# Side-chain changes in a minibinder against steroid delta-isomerase

The target is steroid delta-isomerase from a Polaromonas species.

Target sequence: MPTFTSSEVVVQRQLDAYNAKNLNAWLATYADNAKQFELGGALLAQGHEAIRARTAPRFAEPNLQAILLKRVVMGNVVVDHEDVIRTFPEGPGRVELVCVYVVEEGKIQSASFSIGPQVLTPPG

Starting binder sequence: GEMTLEEAQDDFLRKLDIFAKAEEHDPELSKQLSDLVRKIYYFAVKEGSPKAKEFMRKTFMNNR

A model of the two together, with the target as the first chain:
Amino acid sequence: MPTFTSSEVVVQRQLDAYNAKNLNAWLATYADNAKQFELGGALLAQGHEAIRARTAPRFAEPNLQAILLKRVVMGNVVVDHEDVIRTFPEGPGRVELVCVYVVEEGKIQSASFSIGPQVLTPPG
Amino acid sequence: GEMTLEEAQDDFLRKLDIFAKAEEHDPELSKQLSDLVRKIYYFAVKEGSPKAKEFMRKTFMNNR
Repeated sequence: MPTFTSSEVVVQRQLDAYNAKNLNAWLATYADNAKQFELGGALLAQGHEAIRARTAPRFAEPNLQAILLKRVVMGNVVVDHEDVIRTFPEGPGRVELVCVYVVEEGKIQSASFSIGPQVLTPPG
Repeated sequence: GEMTLEEAQDDFLRKLDIFAKAEEHDPELSKQLSDLVRKIYYFAVKEGSPKAKEFMRKTFMNNR
């Protein structure tokens, strides 16, 4: 296995677990003291307990699906452009986001998110 | 039968706590949570319930 692809393997495993709504498998891809950030901004969560608590409600959504649109891999950094199917209080819809992952020792050490506007599915 | 919005919300919060603390993935619990969200979503969208909409916003506030 080439060393330059190990970061991509970890991030893909994370995405697969997300789409399976498997919180334990998803969390296992994160380092014990990993951090989640708004891209260029605030710390959102640090460590498994906080990350788990933050993510659990999302995994309850019935139609949750993160669709990978494009991936860039540069060493231990992976950037995913995604379109995520969501269940909003206003109706079903989608939101685009960019995720920047830093992987070390086979685990995500940090994840940074830039989230676009929600787009509601037209009625009917 | 018929489940009220309050019953669906209470059951969802209880089960979400179990799900969040579980040591192993439980596909049946995951399905039960999704079914409850569909019921709450029905109240929010089809019946226009402000309480159901507010619950969803508070529960799913973060967008990741």

All structures and all shifts in binding described here are computed predictions, untested by experiment.

1. The first design makes the change H25F in a binder loop, where the histidine rests against the target's Asn22. The modelled interface deteriorates sharply relative to the starting design, and the binder has no reliable placement. Phenylalanine keeps a ring but cannot form hydrogen bonds through it, which may suit this polar neighbour poorly.

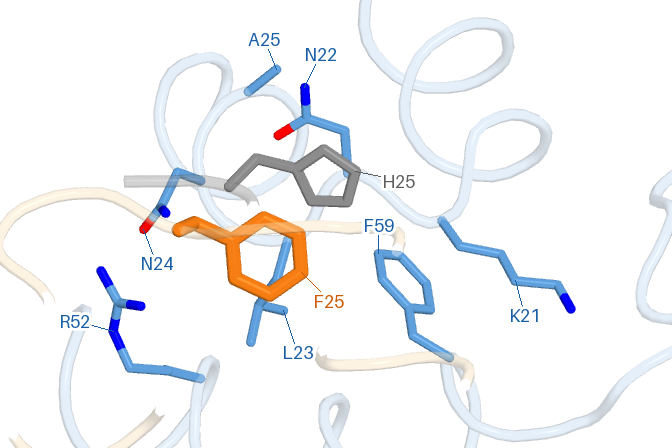
H25F, laid onto the earlier pose near target Lys21, Asn22 and Asn24, with the old side chain gray, the new one orange and target residues blue. Throughout, dashed lines are the polar contacts of just the one model drawn; the text follows the consensus of the predictions, so the two can differ.

2. A20P alters an alanine in the binder's first helix whose backbone hydrogen-bonds to target Arg52. This design is expected to be a much weaker binder than the start, and its position on the target is uncertain. Proline lacks an amide hydrogen and restricts the backbone, so it probably distorts the helix that presents this contact.

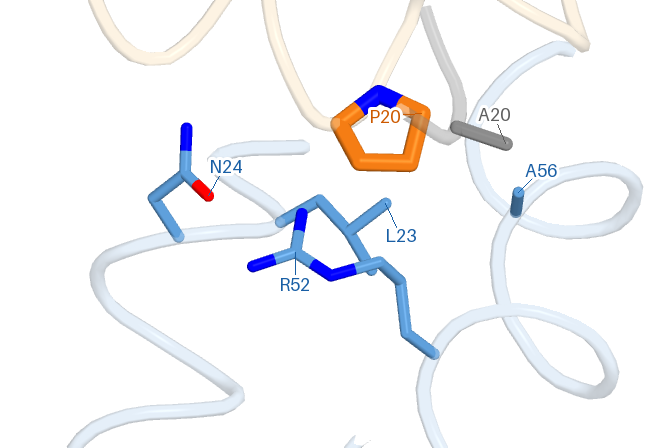
A20P, laid onto the earlier pose near target Leu23, Arg52 and Ala56.

3. S30R and R38K both fall in the binder's second helix. Ser30 only grazes target Lys21 and Phe59, while Arg38 lies against target Pro62. The pair is far inferior to the start by the score, with no dependable model of the complex. Lysine keeps the charge at position 38 but lacks arginine's flat end group, which may matter against proline, although either change could be responsible.

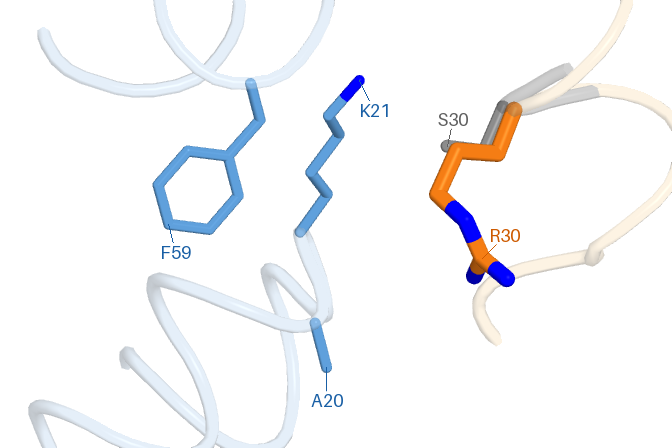
S30R, laid onto the earlier pose near target Ala20, Lys21 and Phe59.

4. A20E is combined with S30R, replacing the alanine whose backbone bonds to target Arg52 and the serine at the fringe of target Lys21 and Phe59. The modelled interface improves greatly, and this becomes the best design so far, with both changes carried forward. Glu20 keeps the backbone bond and adds packing against target Arg52, Ala53 and Ala56. Arg30 lies along Lys21, despite their like charges, and hydrogen-bonds to the backbone of Phe59. The longer side chains plausibly repay the loss of two hydrogen bonds, from binder Ala22 to target Arg52 and from binder Ser34 to target Lys21. Neither change can take sole credit, but Arg30 is evidently acceptable in this company.

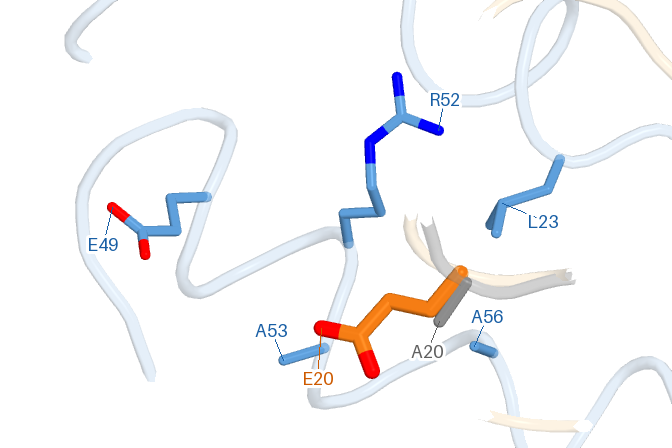
A20E with target Glu49, Arg52, Ala53 and Ala56.

5. F19V shortens a first-helix side chain of the binder that nestles against target Leu23, Ala56 and Phe59. Against the best design so far, the modelled interface deteriorates severely, and no convincing arrangement emerges. Valine is also hydrophobic, but is probably too short to span this nonpolar patch and less favourable in a helix.

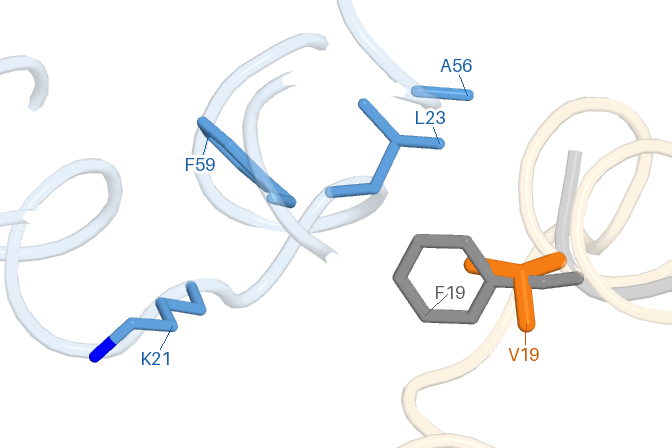
F19V, laid onto the earlier pose near target Leu23, Ala56 and Phe59.

6. The next design pairs F12W with N62H. Binder Phe12, in the first helix, covers target Ala60, and Asn62, in the binder's tail, brushes target Arg58 and Arg86. A much weaker binder is expected. Trp12 reaches target Pro57 as well as Ala60, and the backbone of His62 bonds to Arg58. However, binder Phe19 loses target Ala56, and binder Asn63 loses its hydrogen bond to target Arg54. The larger rings may displace their neighbours, though their effects cannot be separated.

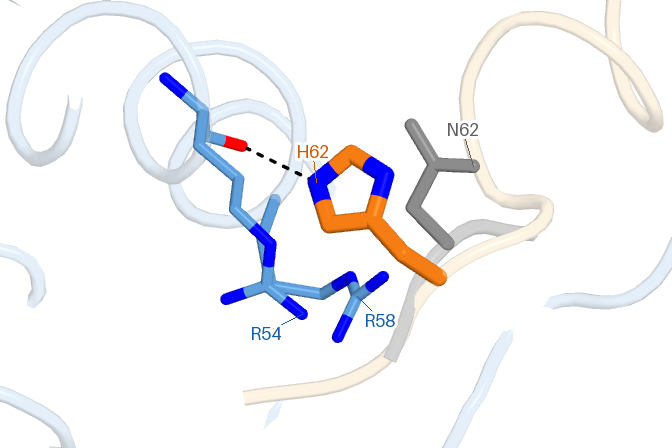
N62H with target Arg54 and Arg58.

7. L33Y replaces a leucine of the binder's second helix that touches target Ala60. By the score the design is far inferior, and the binder cannot be placed with confidence. Binder Phe12 and Val37 also gather around Ala60, so there may be no room for a rigid ring with a polar tip.

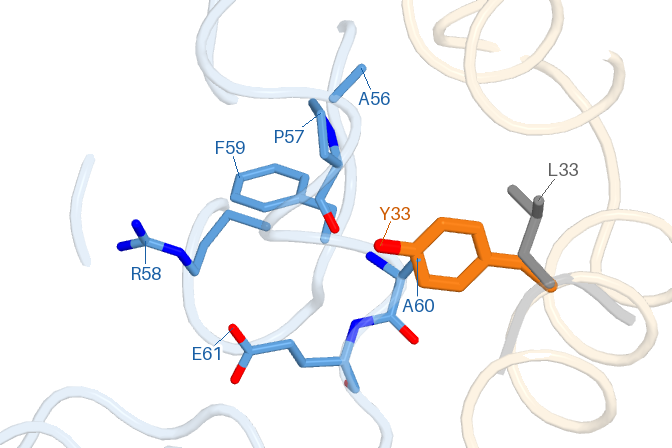
L33Y, laid onto the earlier pose near target Pro57, Phe59 and Ala60.

8. H25W returns to the binder's loop histidine beside target Asn22. The modelled interface deteriorates, and the change is not kept. Trp25 retains Asn22 and adds target Lys21, while binder Asn63 loses its hydrogen bond to target Arg54. The local contacts do not explain the decline. Unlike phenylalanine, tryptophan has a ring NH, which might account for the milder loss, although the two are tested in different backgrounds.

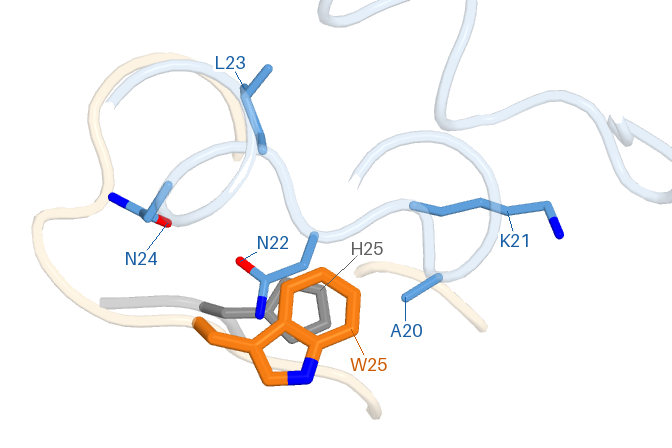
H25W with target Lys21, Asn22 and Asn24.

9. A22L and R30N are made together. The backbone of binder Ala22, in a loop, now bonds to target Asn24, and Arg30 engages target Lys21 and the backbone of Phe59. This design is expected to bind far more weakly and has no well-defined position. Asparagine is probably too short to reproduce the arginine's contacts, and leucine may crowd the loop; either could suffice.

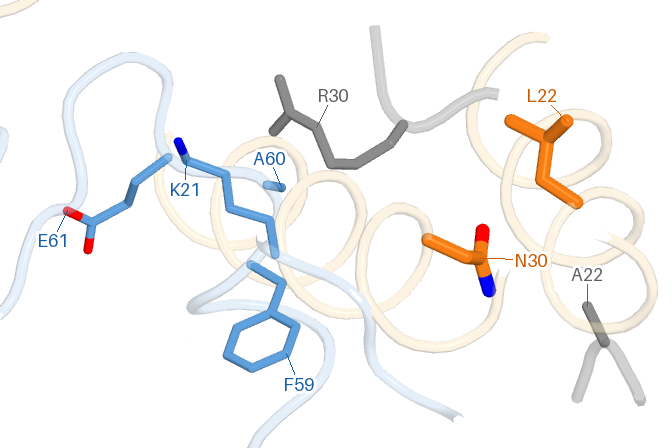
R30N, from the design with A22L, laid onto the earlier pose near target Lys21, Phe59 and Ala60.

10. H25N and R30K alter the binder residues that meet target Asn22 and target Lys21 and Phe59, respectively. The result is far inferior by the score, and the prediction settles on no trustworthy complex. Asparagine stays polar but gives up the ring, while lysine keeps the charge next to Lys21 with fewer ways to donate hydrogen bonds. Similar polarity and charge seem insufficient at one or both sites.

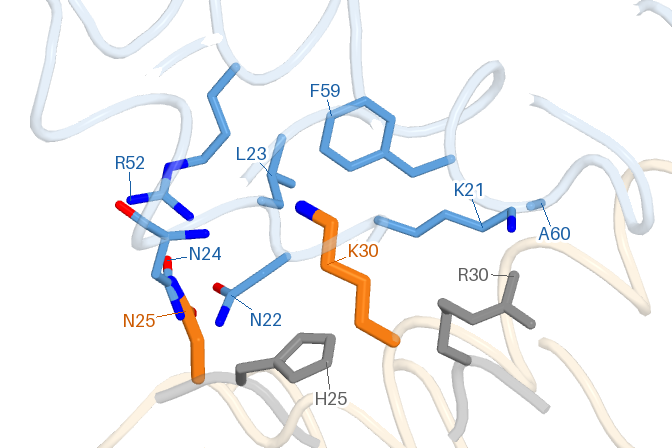
R30K and H25N, laid onto the earlier pose near target Lys21, Asn22 and Phe59.

11. L16Q and E20R lie a turn apart in the binder's first helix. Leu16 covers target Ala56 and Pro57, and Glu20 sits against target Arg52, Ala53 and Ala56. The modelled interface deteriorates drastically, leaving the binder's placement in doubt. Glutamine brings a polar amide to a nonpolar patch, and arginine puts a positive charge beside Arg52. Both are plausible causes.

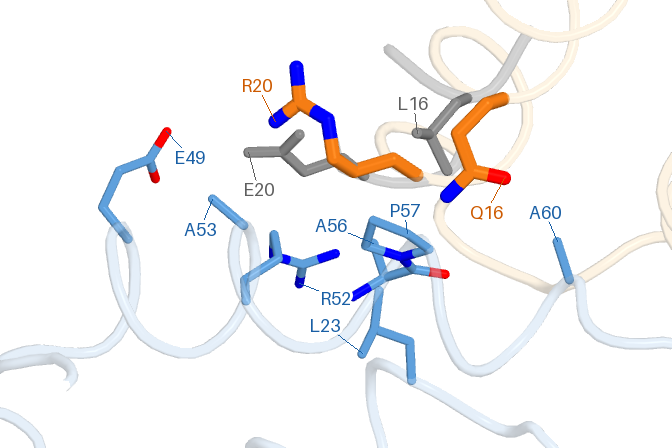
E20R and L16Q with target Arg52, Ala53, Ala56 and Pro57.

12. V45A accompanies R64K. Binder Val45, in the second helix, only skims target Pro89, Glu90 and Gly91. The binder's terminal Arg64 here hydrogen-bonds to target Gln14 and Tyr101, forms a salt bridge with Glu82, and contacts Tyr18, Leu97 and Phe113. The design is expected to be a far weaker binder, with no credible docking. Lysine may be unable to sustain that network, though losing valine could also loosen the binder's own packing.

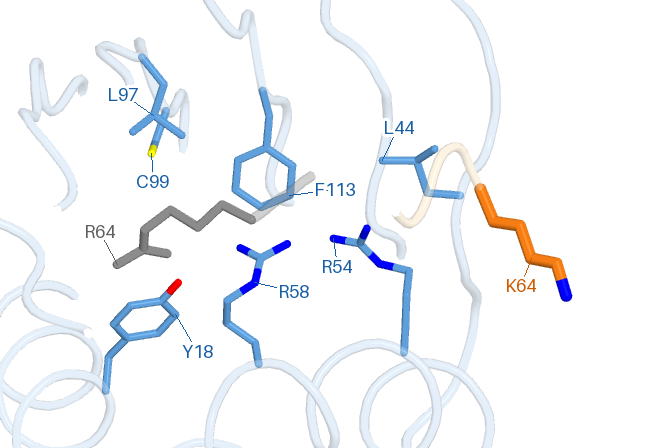
R64K, laid onto the earlier pose near target Tyr18, Leu97 and Phe113.

13. E23D shortens a binder loop residue whose backbone bonds to target Asn24, and Y41A removes a second-helix ring that lies on target Thr87 and Gly91. The score ranks this design as greatly inferior, and its binding geometry is unresolved. Loss of the tyrosine's broad surface is the more obvious explanation, but aspartate might also reshape the loop.

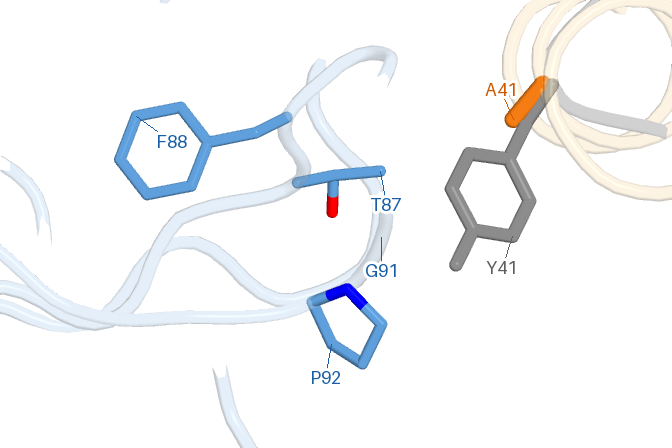
Y41A, laid onto the earlier pose near target Thr87, Gly91 and Pro92.

14. N62Y changes the binder's tail asparagine, which has only glancing contact with target Arg58 and Arg86. A stronger binder is expected, and the change is carried forward in the new best design so far. Tyr62 lies across target Arg86, Thr87, Phe88 and Pro89 and hydrogen-bonds to the backbone of Thr87. Binder Asn63 gives up its contacts with target Arg54, Arg58 and Ile115. A broad ring with a hydroxyl apparently anchors the tail well enough to compensate, reaching a surface that the histidine tried with F12W does not.

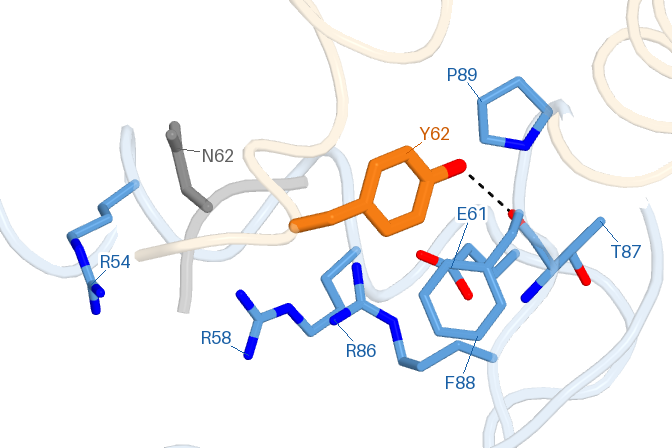
N62Y with target Arg86, Thr87, Phe88 and Pro89.

15. R30D reverses the charge of the binder residue that lies along target Lys21 and bonds to the backbone of Phe59. Compared with the Tyr62 design, the modelled interface deteriorates greatly. Asp30 makes no lasting contact with the target, and binder His25 leaves target Asn22, although binder Thr59 gains target Pro57. Reach and hydrogen-bond donation seem to matter more here than a charge complementary to Lys21.

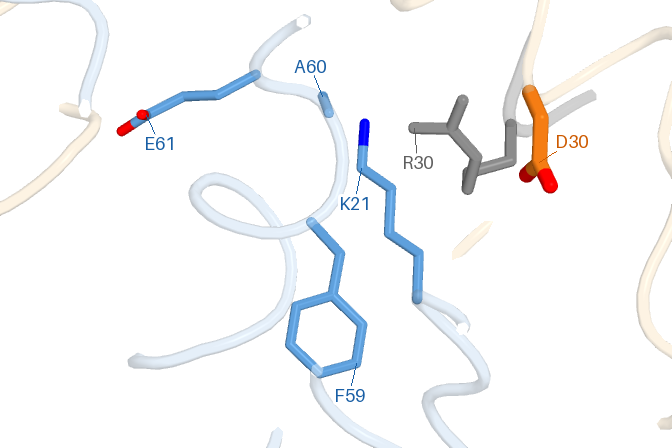
R30D with target Lys21, Phe59 and Ala60.

16. V37H replaces a valine in the binder's second helix that fits against target Ala60 and Pro62. The design is expected to be a much weaker binder, and no reliable complex is obtained. A larger, polar ring is probably a poor match for these small nonpolar side chains.

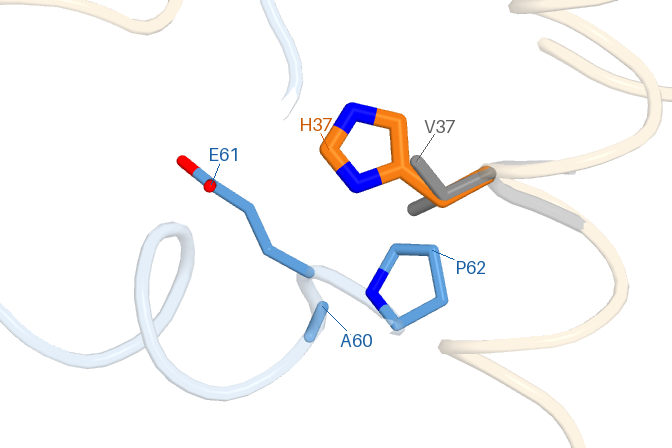
V37H, laid onto the earlier pose near target Ala60, Glu61 and Pro62.

17. L16V and R30M change the binder's leucine over target Ala56 and Pro57 and its arginine at target Lys21 and Phe59. The combination is far inferior by the score, and the binder's orientation is uncertain. Valine has less reach and helix propensity than leucine, while methionine, though long, cannot donate the hydrogen bond to Phe59. Either or both may contribute.

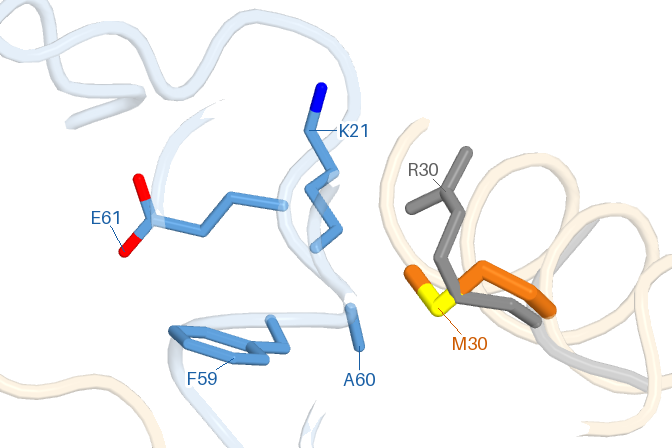
R30M, laid onto the earlier pose near target Lys21, Phe59 and Ala60.

18. R30F and L33Y put two aromatic rings in the binder's second helix. Arg30 contacts target Lys21 and Phe59, whereas Leu33 now has only marginal contact with target Ala60. The modelled interface deteriorates heavily, with no secure placement. Phenylalanine forfeits the arginine's hydrogen bond, but L33Y alone was already very damaging in an earlier background, so the cost of R30F is unclear.

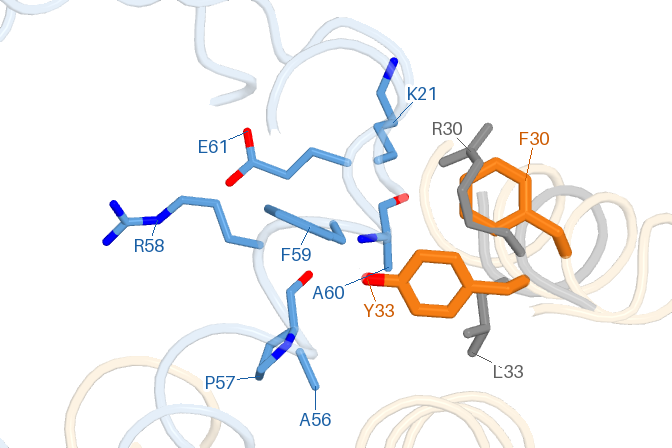
R30F and L33Y, laid onto the earlier pose near target Lys21, Phe59 and Ala60.

The best design overall is design 14, which carries A20E, S30R and N62Y. Its interface is predicted with confidence, and it is expected to be a much stronger binder than the start.

Final binder sequence: GEMTLEEAQDDFLRKLDIFEKAEEHDPELRKQLSDLVRKIYYFAVKEGSPKAKEFMRKTFMYNR

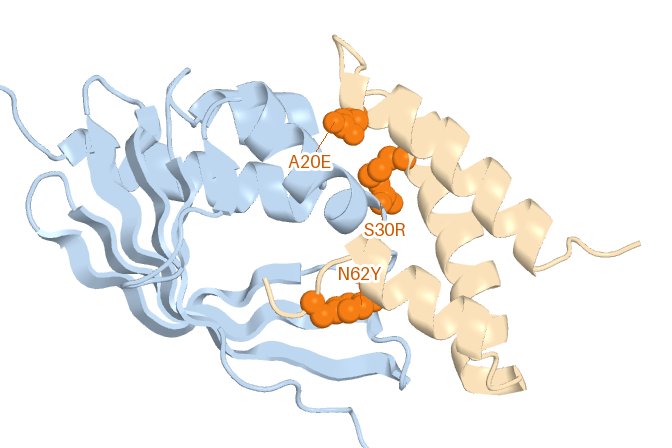
The whole final complex, with the target pale blue, the binder pale orange and the side chains that differ from the start as orange spheres.

The predictions favor a closely fitted hydrophobic centre over target Leu23, Ala56, Pro57, Phe59, Ala60 and Pro62. The binder supplies it with Phe12, Leu16, Phe19 and Val37, and single changes argue for a large side chain at 19, a compact nonpolar one at 37, and leucine rather than tyrosine at neighbouring 33. At the edge, the predictions favor binder Glu20 against target Arg52 together with Arg30 reaching the backbone of target Phe59, and histidine at 25 beside target Asn22. Along target Arg86 to Gly91, they favor tyrosine at binder position 62, supported in the model by Tyr41, packing from the third helix, and a salt bridge from binder Arg57 to target Glu90. Binder Arg38 and Arg64 are prudent to retain, although they are tested only in paired changes and the contacts of Arg64 shift between models. The predictions disfavor proline at 20, larger rings at 25, added bulk around target Ala60, and a short acidic residue at 30 chosen for charge alone.